The target was an SGNH domain-containing protein from a Chloroflexota bacterium, possibly a single domain of it. Its site combined an exposed strand at the N-terminus with neighbouring helices and loops.

Target sequence: MIFLVGRYTAIEGIKFNKNHVGESKLQYLNRPIPTTREQKQRDYRDSVIEMFEIVTKIPRAKIVFVYQTPELPFKLEYCISRNLMGEATGCAIPRADQDEFFSQYRNIVDEVLKEYPQVDTIDPLKTFCDDEKCYAARDGQLLYDDDIHVNILGAQLVMEGVTERYP

Starting binder, a 67-residue minibinder: KLKITVILWFNFDTSQMKKEIKQGKKKAFYAFKLYTKFNPKKKYKLEIDKSRTKTGGIKVTLTIWEV

Co-folded model of the target and the binder:
Amino acid sequence: MIFLVGRYTAIEGIKFNKNHVGESKLQYLNRPIPTTREQKQRDYRDSVIEMFEIVTKIPRAKIVFVYQTPELPFKLEYCISRNLMGEATGCAIPRADQDEFFSQYRNIVDEVLKEYPQVDTIDPLKTFCDDEKCYAARDGQLLYDDDIHVNILGAQLVMEGVTERYP
Amino acid sequence: KLKITVILWFNFDTSQMKKEIKQGKKKAFYAFKLYTKFNPKKKYKLEIDKSRTKTGGIKVTLTIWEV
């Protein structure tokens, strides 16, 4: 069984947390650096196609694509501070904002996935979110180590559906 | 004996790759724990392979199994 996992919103080097200190550098090997948004999107789409071509040719492998976990538009410390101030819902993001942030990569990935119906998917938004919000904490426990990366509890929440689906 | 494989696919090189590999290890270990009913009294092997892709990305393959 093979799980495909990644941070797929890196197509533009854009972070959801606009206050995040640090620069994501994109390096292109054996390819020109794209100068337009359209060329960046084609390069991303080509990389997604290559990924699915390589993994679907592995004999007798069950392929499961895992969509990216929610990304926080704020530093995790902000979530901790709001908890101390009695704002328990401060560790959540509006679902619509999360959906908008993911829209570009999901549109490309979902289009490519139509050509690979043998690939199963796991969508963390189904377990991290309801219709209104995506949560960075559950039952008073954080699900994240920083604004991008889940902790062990968050990883558990991503993978809870696996044993039910593949006994 | 069952193998759990997690493939991290970086569409481009990123300065955050070390953190993403650490994240991938957490997910791989937890998937292995849930799916295989992990027993800490047994021996397990973790294998990590990194390679470049044709489109200029990086593929990191993490494989866990009982020895």

All structures and binding outcomes here came from computer prediction, not measurement. Each design made several swaps in the template, the best binder up to that point, and was compared with it.

## Design 1: strand, loop and helix

Thr5Ser, Asp13Glu and Glu20Asp together maintained predicted affinity. Binder residue 5 paired with target Met1 and Phe3 through its backbone, which serine did just as well. Asp20 kept the hydrogen bond to target His149 and added a salt bridge to Arg7, while Glu13 only grazed target Gln27, where aspartate had packed. The starting binder remained the template.

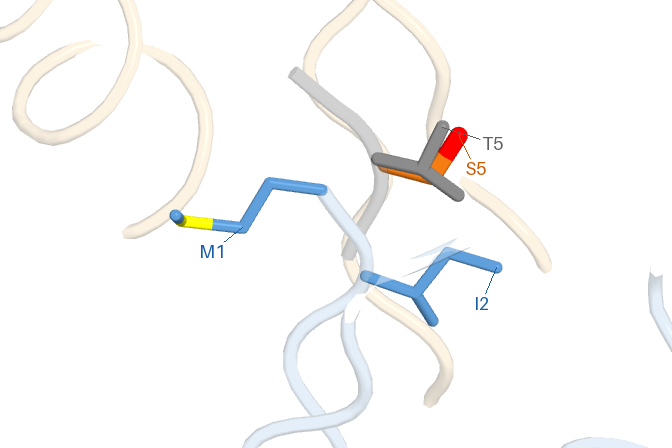
Thr5Ser beside target Met1 and Ile2, with the old side chain gray, the new one orange and target residues blue. Only one of the repeated predictions is pictured each time, with dashes for its possible hydrogen bonds; the text goes by what most predictions agree on, which may be fewer bonds.

## Design 2: two lysines

Introducing Lys3Gln and Lys27Phe greatly raised predicted affinity. On the binder's helix, Lys27 had packed only against target Val5. Phenylalanine also reached Val150, Ala155 and Val158, a nonpolar patch that plausibly suited a ring better than a charged amine. Gln3 added a backbone hydrogen bond to target Met1, extending the strand pairing, so either swap could have contributed. This became the template.

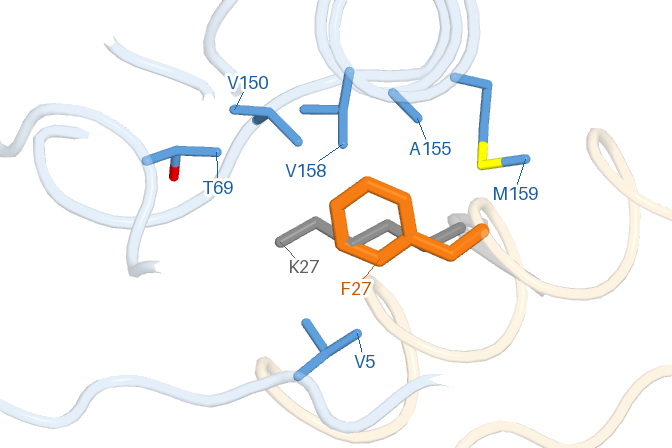
Lys27Phe among target Val5, Val150, Ala155 and Val158.

## Design 3: the second strand and its loop

Carrying Arg52Tyr and Thr55Val, the binder was impaired in predicted binding. Thr55 had hydrogen-bonded to target Glu50 and, through its backbone, to Arg31. Valine, similar in shape but without a hydroxyl, lost both partners, and Tyr52 gave up the packing on target Leu29. The binder shifted position, perhaps because this polar anchor was gone. The template stayed.

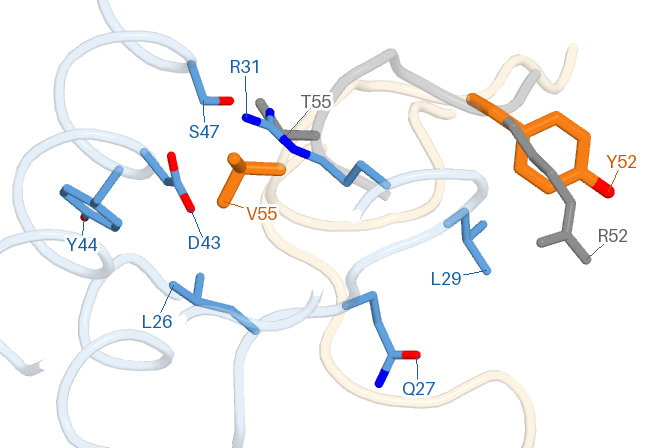
Thr55Val and Arg52Tyr near target Gln27, Leu29, Arg31 and Ser47, with the old binder laid onto the new pose.

## Design 4: mostly along the helix

With Thr14Asp, Gln23Glu, Tyr30Lys and Tyr35Leu, the binder was predicted to bind far more loosely. It could not be placed reliably, leaving only the old contacts as clues. Gln23 had donated a hydrogen bond to the backbone of target Val150, which charged glutamate cannot do. Tyr30 had covered target Gln156 and Met159, and Tyr35 had bonded to the backbone of Tyr166; Thr14 had no lasting partner. None of these swaps was kept.

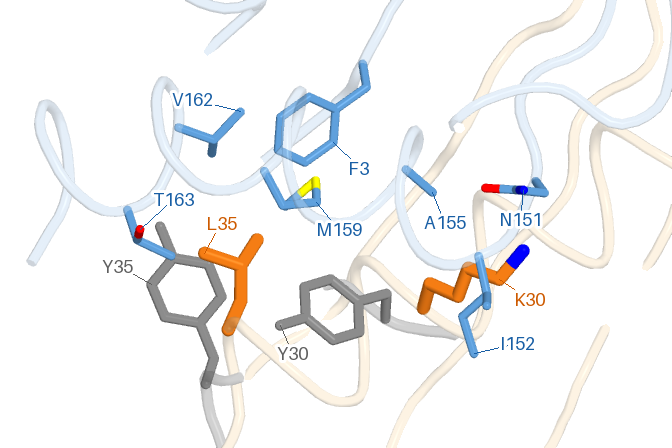
Tyr35Leu and Tyr30Lys near target Ile152, Ala155, Met159 and Val162.

## Design 5: two helix aromatics

The Phe27Ala and Tyr35His variant was predicted to be strongly detrimental. No dependable binding arrangement emerged. Alanine was probably too small for the nonpolar patch Phe27 had filled, and histidine may have fallen short of the target Tyr166 backbone that Tyr35 had reached. The template was retained.

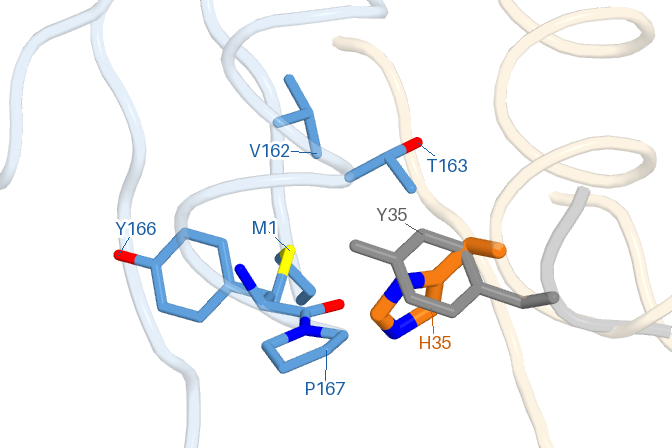
Tyr35His near target Val162, Thr163 and Tyr166.

## Design 6: loops and the helix end

Phe12Tyr, Thr14Asn, Tyr35Lys and Thr55Arg rendered the modelled binder stickier toward the target. Arg55 preserved threonine's backbone bonds and added a salt bridge to target Asp43 and a hydrogen bond to Ser47. The acidic surroundings may have offset its closeness to the positive target Arg31.

Lys35 bonded to the backbones of target Tyr166 and Pro167, so no ring was required there. Tyr12 moved from the area around target Tyr28 and Tyr44 to Ala10 and Leu26, while Asn14 made little contact. All four swaps entered the template, their separate shares unknown.

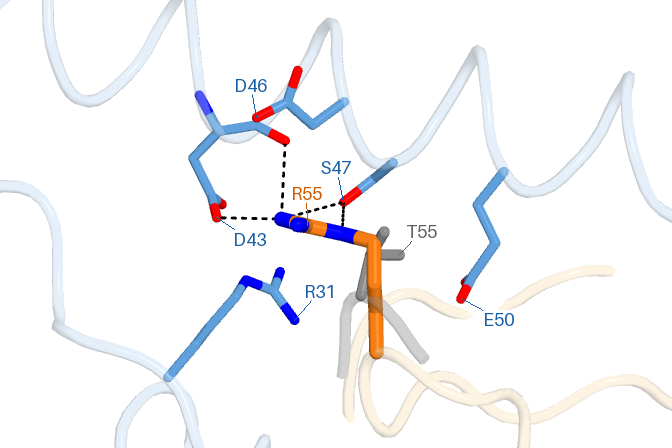
Thr55Arg among target Arg31, Asp43, Asp46, Ser47 and Glu50.

## Design 7: first and third strands

After Ile7Tyr and Lys59Asn, predicted affinity worsened sharply, and the binder's position became uncertain. Ile7 had paired with the backbone of target Phe3 and Val5 while packing on Ile2 and Leu4. A bulky tyrosine may have crowded that seam, although shortening Lys59, which had rested on target Ile54, could also have mattered. Both swaps were dropped.

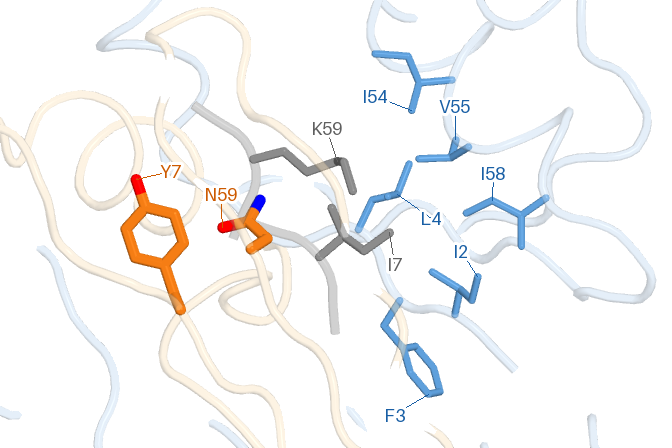
Ile7Tyr and Lys59Asn near target Ile2, Leu4 and Ile54, with the variant laid onto the earlier design's pose.

## Design 8: loop and helix face

Introducing Gln16Glu, Phe27Tyr and Tyr30Met raised predicted affinity. Gln16 had scarcely met the target, whereas glutamate formed a salt bridge with target Lys15 and a hydrogen bond with His20, despite lying near the like-charged Asp146. Tyr27 kept the ring's nonpolar contacts and touched target Val150 as well. Flexible Met30 added target Ile152 and Ala155 to the Gln156 and Met159 that tyrosine had covered. Both charge pairing and fuller packing may have helped, and this became the template.

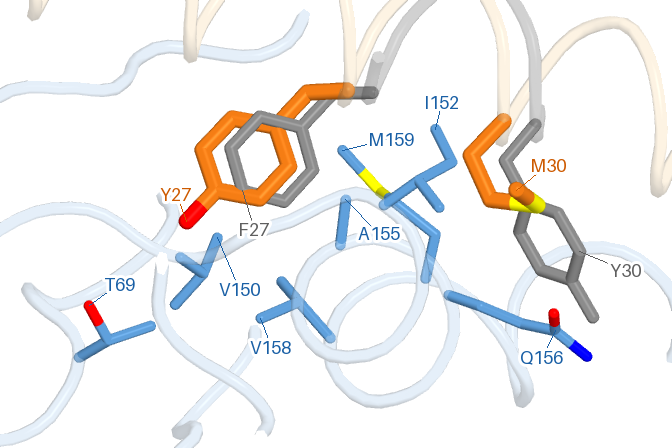
Phe27Tyr and Tyr30Met against target Val150, Ile152, Ala155, Gln156 and Met159.

## Design 9: positions 5 and 27

Carrying Thr5Trp and Tyr27Gln, the binder was severely impaired in modelled binding. Trp5 kept the strand pairing and even added packing on target Ile58. Gln27, however, lost target Val5, Val150 and Val158, retaining only Ala155 and Met159. Leaving that patch poorly filled seemed the likelier cause, in line with the alanine design. The template stood.

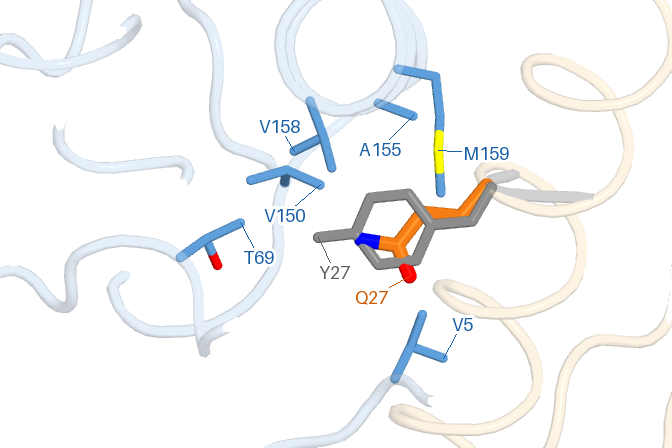
Tyr27Gln among target Val5, Val150, Ala155, Val158 and Met159.

## Design 10: two basic residues

With Lys18Glu and Arg52Pro, the binder was expected to bind much like the template, which stayed. Lys18 had only brushed target Glu23, and glutamate found no partner. Pro52 lost a hydrogen bond to the backbone of target Tyr28 at no evident net cost. This suggested that design 3 had suffered more from its swap at position 55.

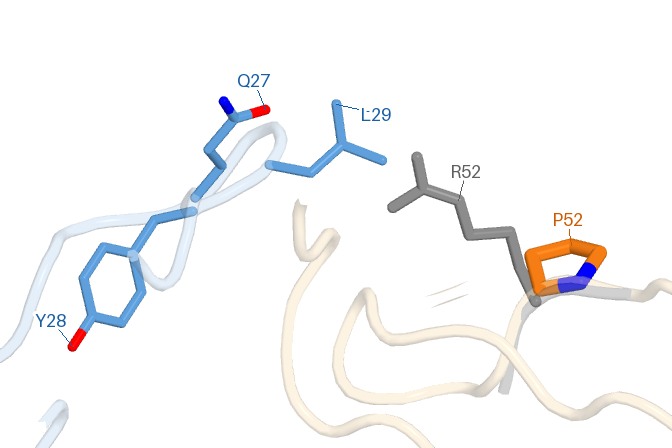
Arg52Pro beside target Gln27, Tyr28 and Leu29.

## Design 11: the helix and the loop beyond

The variant with Lys26Arg, Phe29Leu, Met30Asn and Phe38Tyr was computed to be detrimental. Arg26 reproduced lysine's contacts, including the salt bridge to target Asp145, and position 38 contributed little either way. But Leu29 and Asn30 both lost target Ile152, and Asn30 also lost Met159. The smaller side chains probably left too much nonpolar surface uncovered. The template was kept.

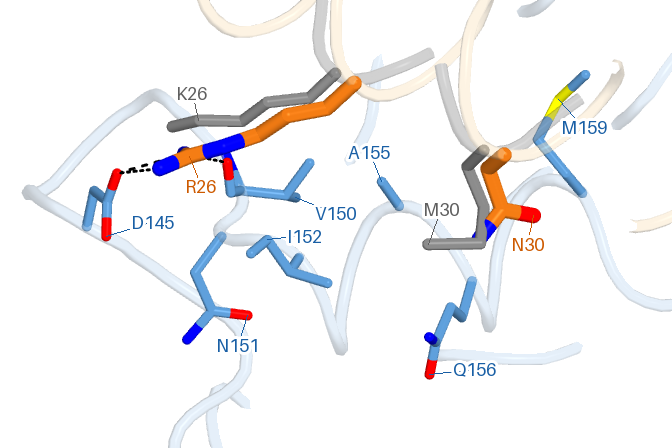
Lys26Arg and Met30Asn near target Asp145, Ile152, Ala155 and Met159.

## Design 12: positions 15 and 34

Ser15Glu and Leu34Phe left the modelled binder about as sticky as before. Phe34 extended leucine's packing on target Met159 to Gln156 and Glu160, while Glu15 lost serine's backbone hydrogen bond to target Glu23. Gain and loss may have cancelled, or both may have been minor. Neither swap was carried forward.

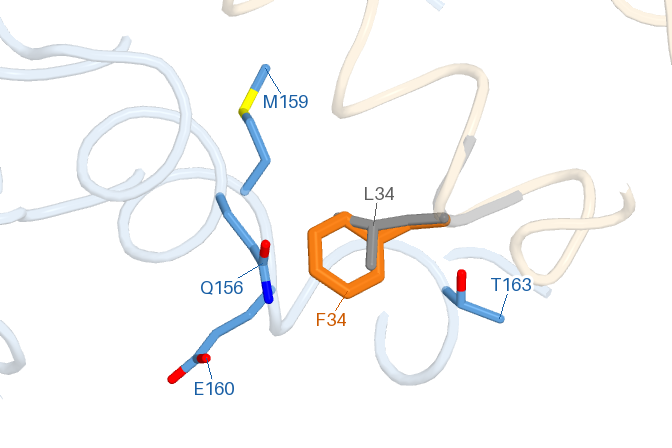
Leu34Phe against target Gln156, Met159, Glu160 and Thr163.

## Design 13: helix and second-strand loop

For Lys19Ala, Gln23Lys, Ala31Phe and Arg55Leu, predicted affinity worsened greatly. No reliable complex formed. The swaps removed Lys19's salt bridge to target Asp146, replaced Gln23 against His149 and Val150, and added bulk near target Phe3. Leucine also could not supply Arg55's side-chain bonds to target Asp43 and Ser47. With so many possible causes, none could be singled out, and the template stayed.

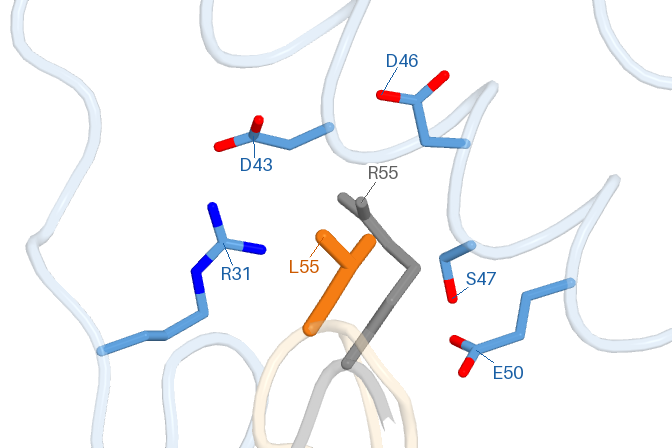
Arg55Leu among target Arg31, Asp43, Ser47 and Glu50.

## Design 14: two loop positions

Introducing Asn11Tyr and Arg55Thr kept predicted affinity about level. Tyr11 traded hydrogen bonds to target Arg31 and Asp43 for packing on Ser47. Thr55 lost the salt bridge but held target Glu50 through both backbone and side chain. Arginine was thus replaceable in this pairing, which cautioned against crediting it alone for design 6. The template did not change.

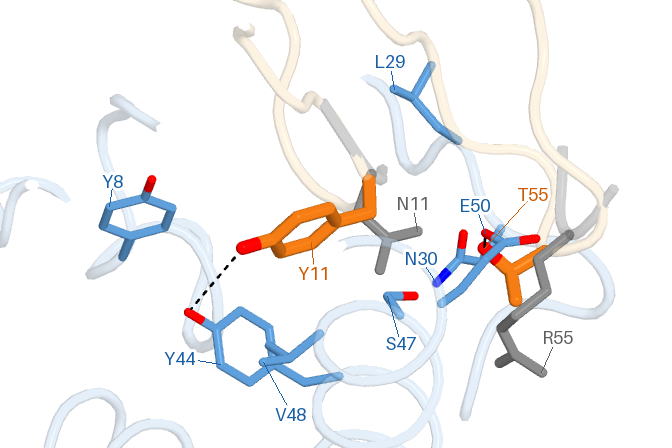
Arg55Thr and Asn11Tyr near target Tyr44, Ser47 and Glu50.

## Design 15: both ends of the helix

Carrying Lys19Met and Leu34His, the binder was heavily impaired in predicted binding. Its placement was too uncertain to show new contacts. Methionine could not form Lys19's salt bridge to target Asp146, and polar histidine may have suited target Met159 less well than leucine or phenylalanine. Both swaps were discarded.

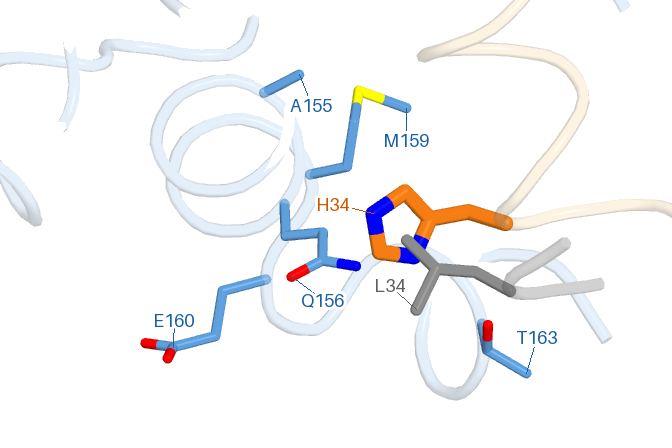
Leu34His near target Gln156, Met159 and Thr163.

## Design 16: charges and a ring

With Asn14Tyr, Lys19Glu and Thr53Arg, the binder was predicted to bind about as tightly as the template, which remained. Tyr14 packed on target Ala10 instead of Leu26. Arg53 turned a hydrogen bond with target Glu50 into a salt bridge, but lost Ile54 and approached the positive Arg31. Glu19 still packed on target His149 without the salt bridge to Asp146, so that bridge was not indispensable here.

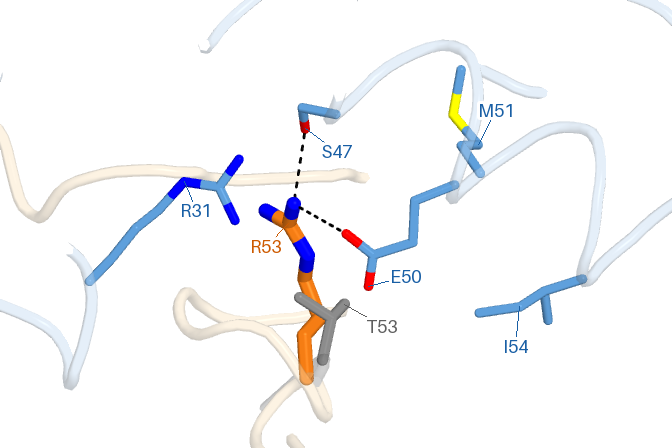
Thr53Arg among target Arg31, Ser47, Glu50 and Ile54.

## Design 17: positions 14 and 58

The Asn14Tyr and Ile58Trp variant proved inconsequential for predicted binding. Tyr14 left target Leu26 to hydrogen-bond with Arg7 and pack on Ala10 and Ser24, while binder position 58 had no stable target contact with either side chain. New contacts in this loop again brought no net gain, and the template stayed.

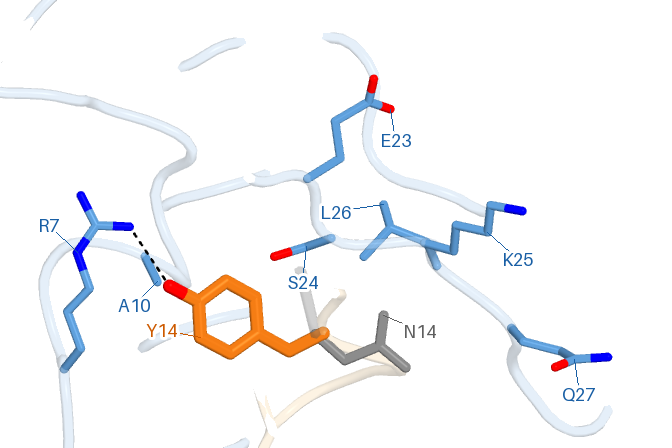
Asn14Tyr near target Arg7, Ala10, Ser24 and Leu26.

## Design 18: positions 8 and 19

Leu8Thr and Lys19Val made the modelled binder far less sticky. It had no trustworthy position on the target. Threonine may have weakened the packing Leu8 had provided on target Val5. Valine, which favors helices poorly, may also have failed to hold target His149 as lysine and glutamate had. The template was retained.

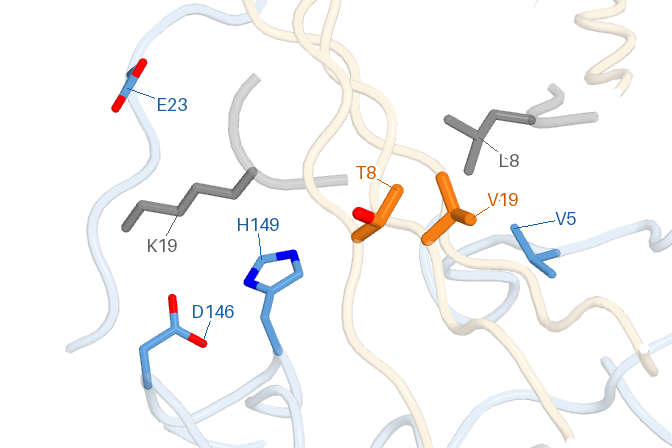
Lys19Val and Leu8Thr near target Val5, Asp146 and His149, with the variant laid onto the earlier design's pose.

## What the target wants

Design 8 was the best overall, with a confidently modelled interface and far stronger predicted binding than the start. It carried Lys3Gln, Phe12Tyr, Thr14Asn, Gln16Glu, Lys27Tyr, Tyr30Met, Tyr35Lys and Thr55Arg.

Its sequence: KLQITVILWFNYDNSEMKKEIKQGKKYAFMAFKLKTKFNPKKKYKLEIDKSRTKRGGIKVTLTIWEV

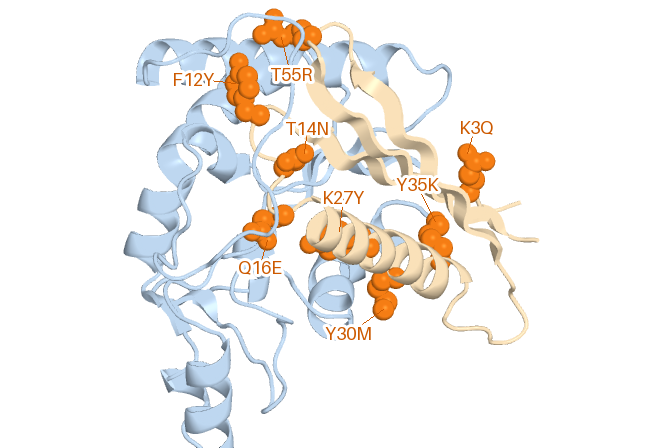
The whole final complex, with the target pale blue, the binder pale orange and side chains that differ from the start as orange spheres.

No swap was tested alone, so the lessons were inferences. The predictions favored a binder strand paired with target Met1 to Val5, keeping aliphatic Ile7 and Leu8. Alongside it, they favored an aromatic ring at binder position 27, filling the patch of target Val5, Val150, Ala155 and Val158. Sizeable nonpolar side chains at binder positions 29, 30 and 34 covered target Ile152 and Met159.

Around this core, the favored binder residues were polar: Glu16 toward target Lys15, lysine or glutamate at 19 and Gln23 against target His149, and lysine or arginine at 26 toward target Asp145. Tyrosine or lysine at 35 reached the target's C-terminal backbone, and arginine or threonine at 55 engaged the area around target Glu50.

The predictions argued against small or polar, nonaromatic residues at binder position 27, lysine or asparagine at 30, and histidine at 34. Bulk at 7, charge at 23 and nonpolar residues at 19 or 55 likewise appeared only in designs predicted to bind more weakly.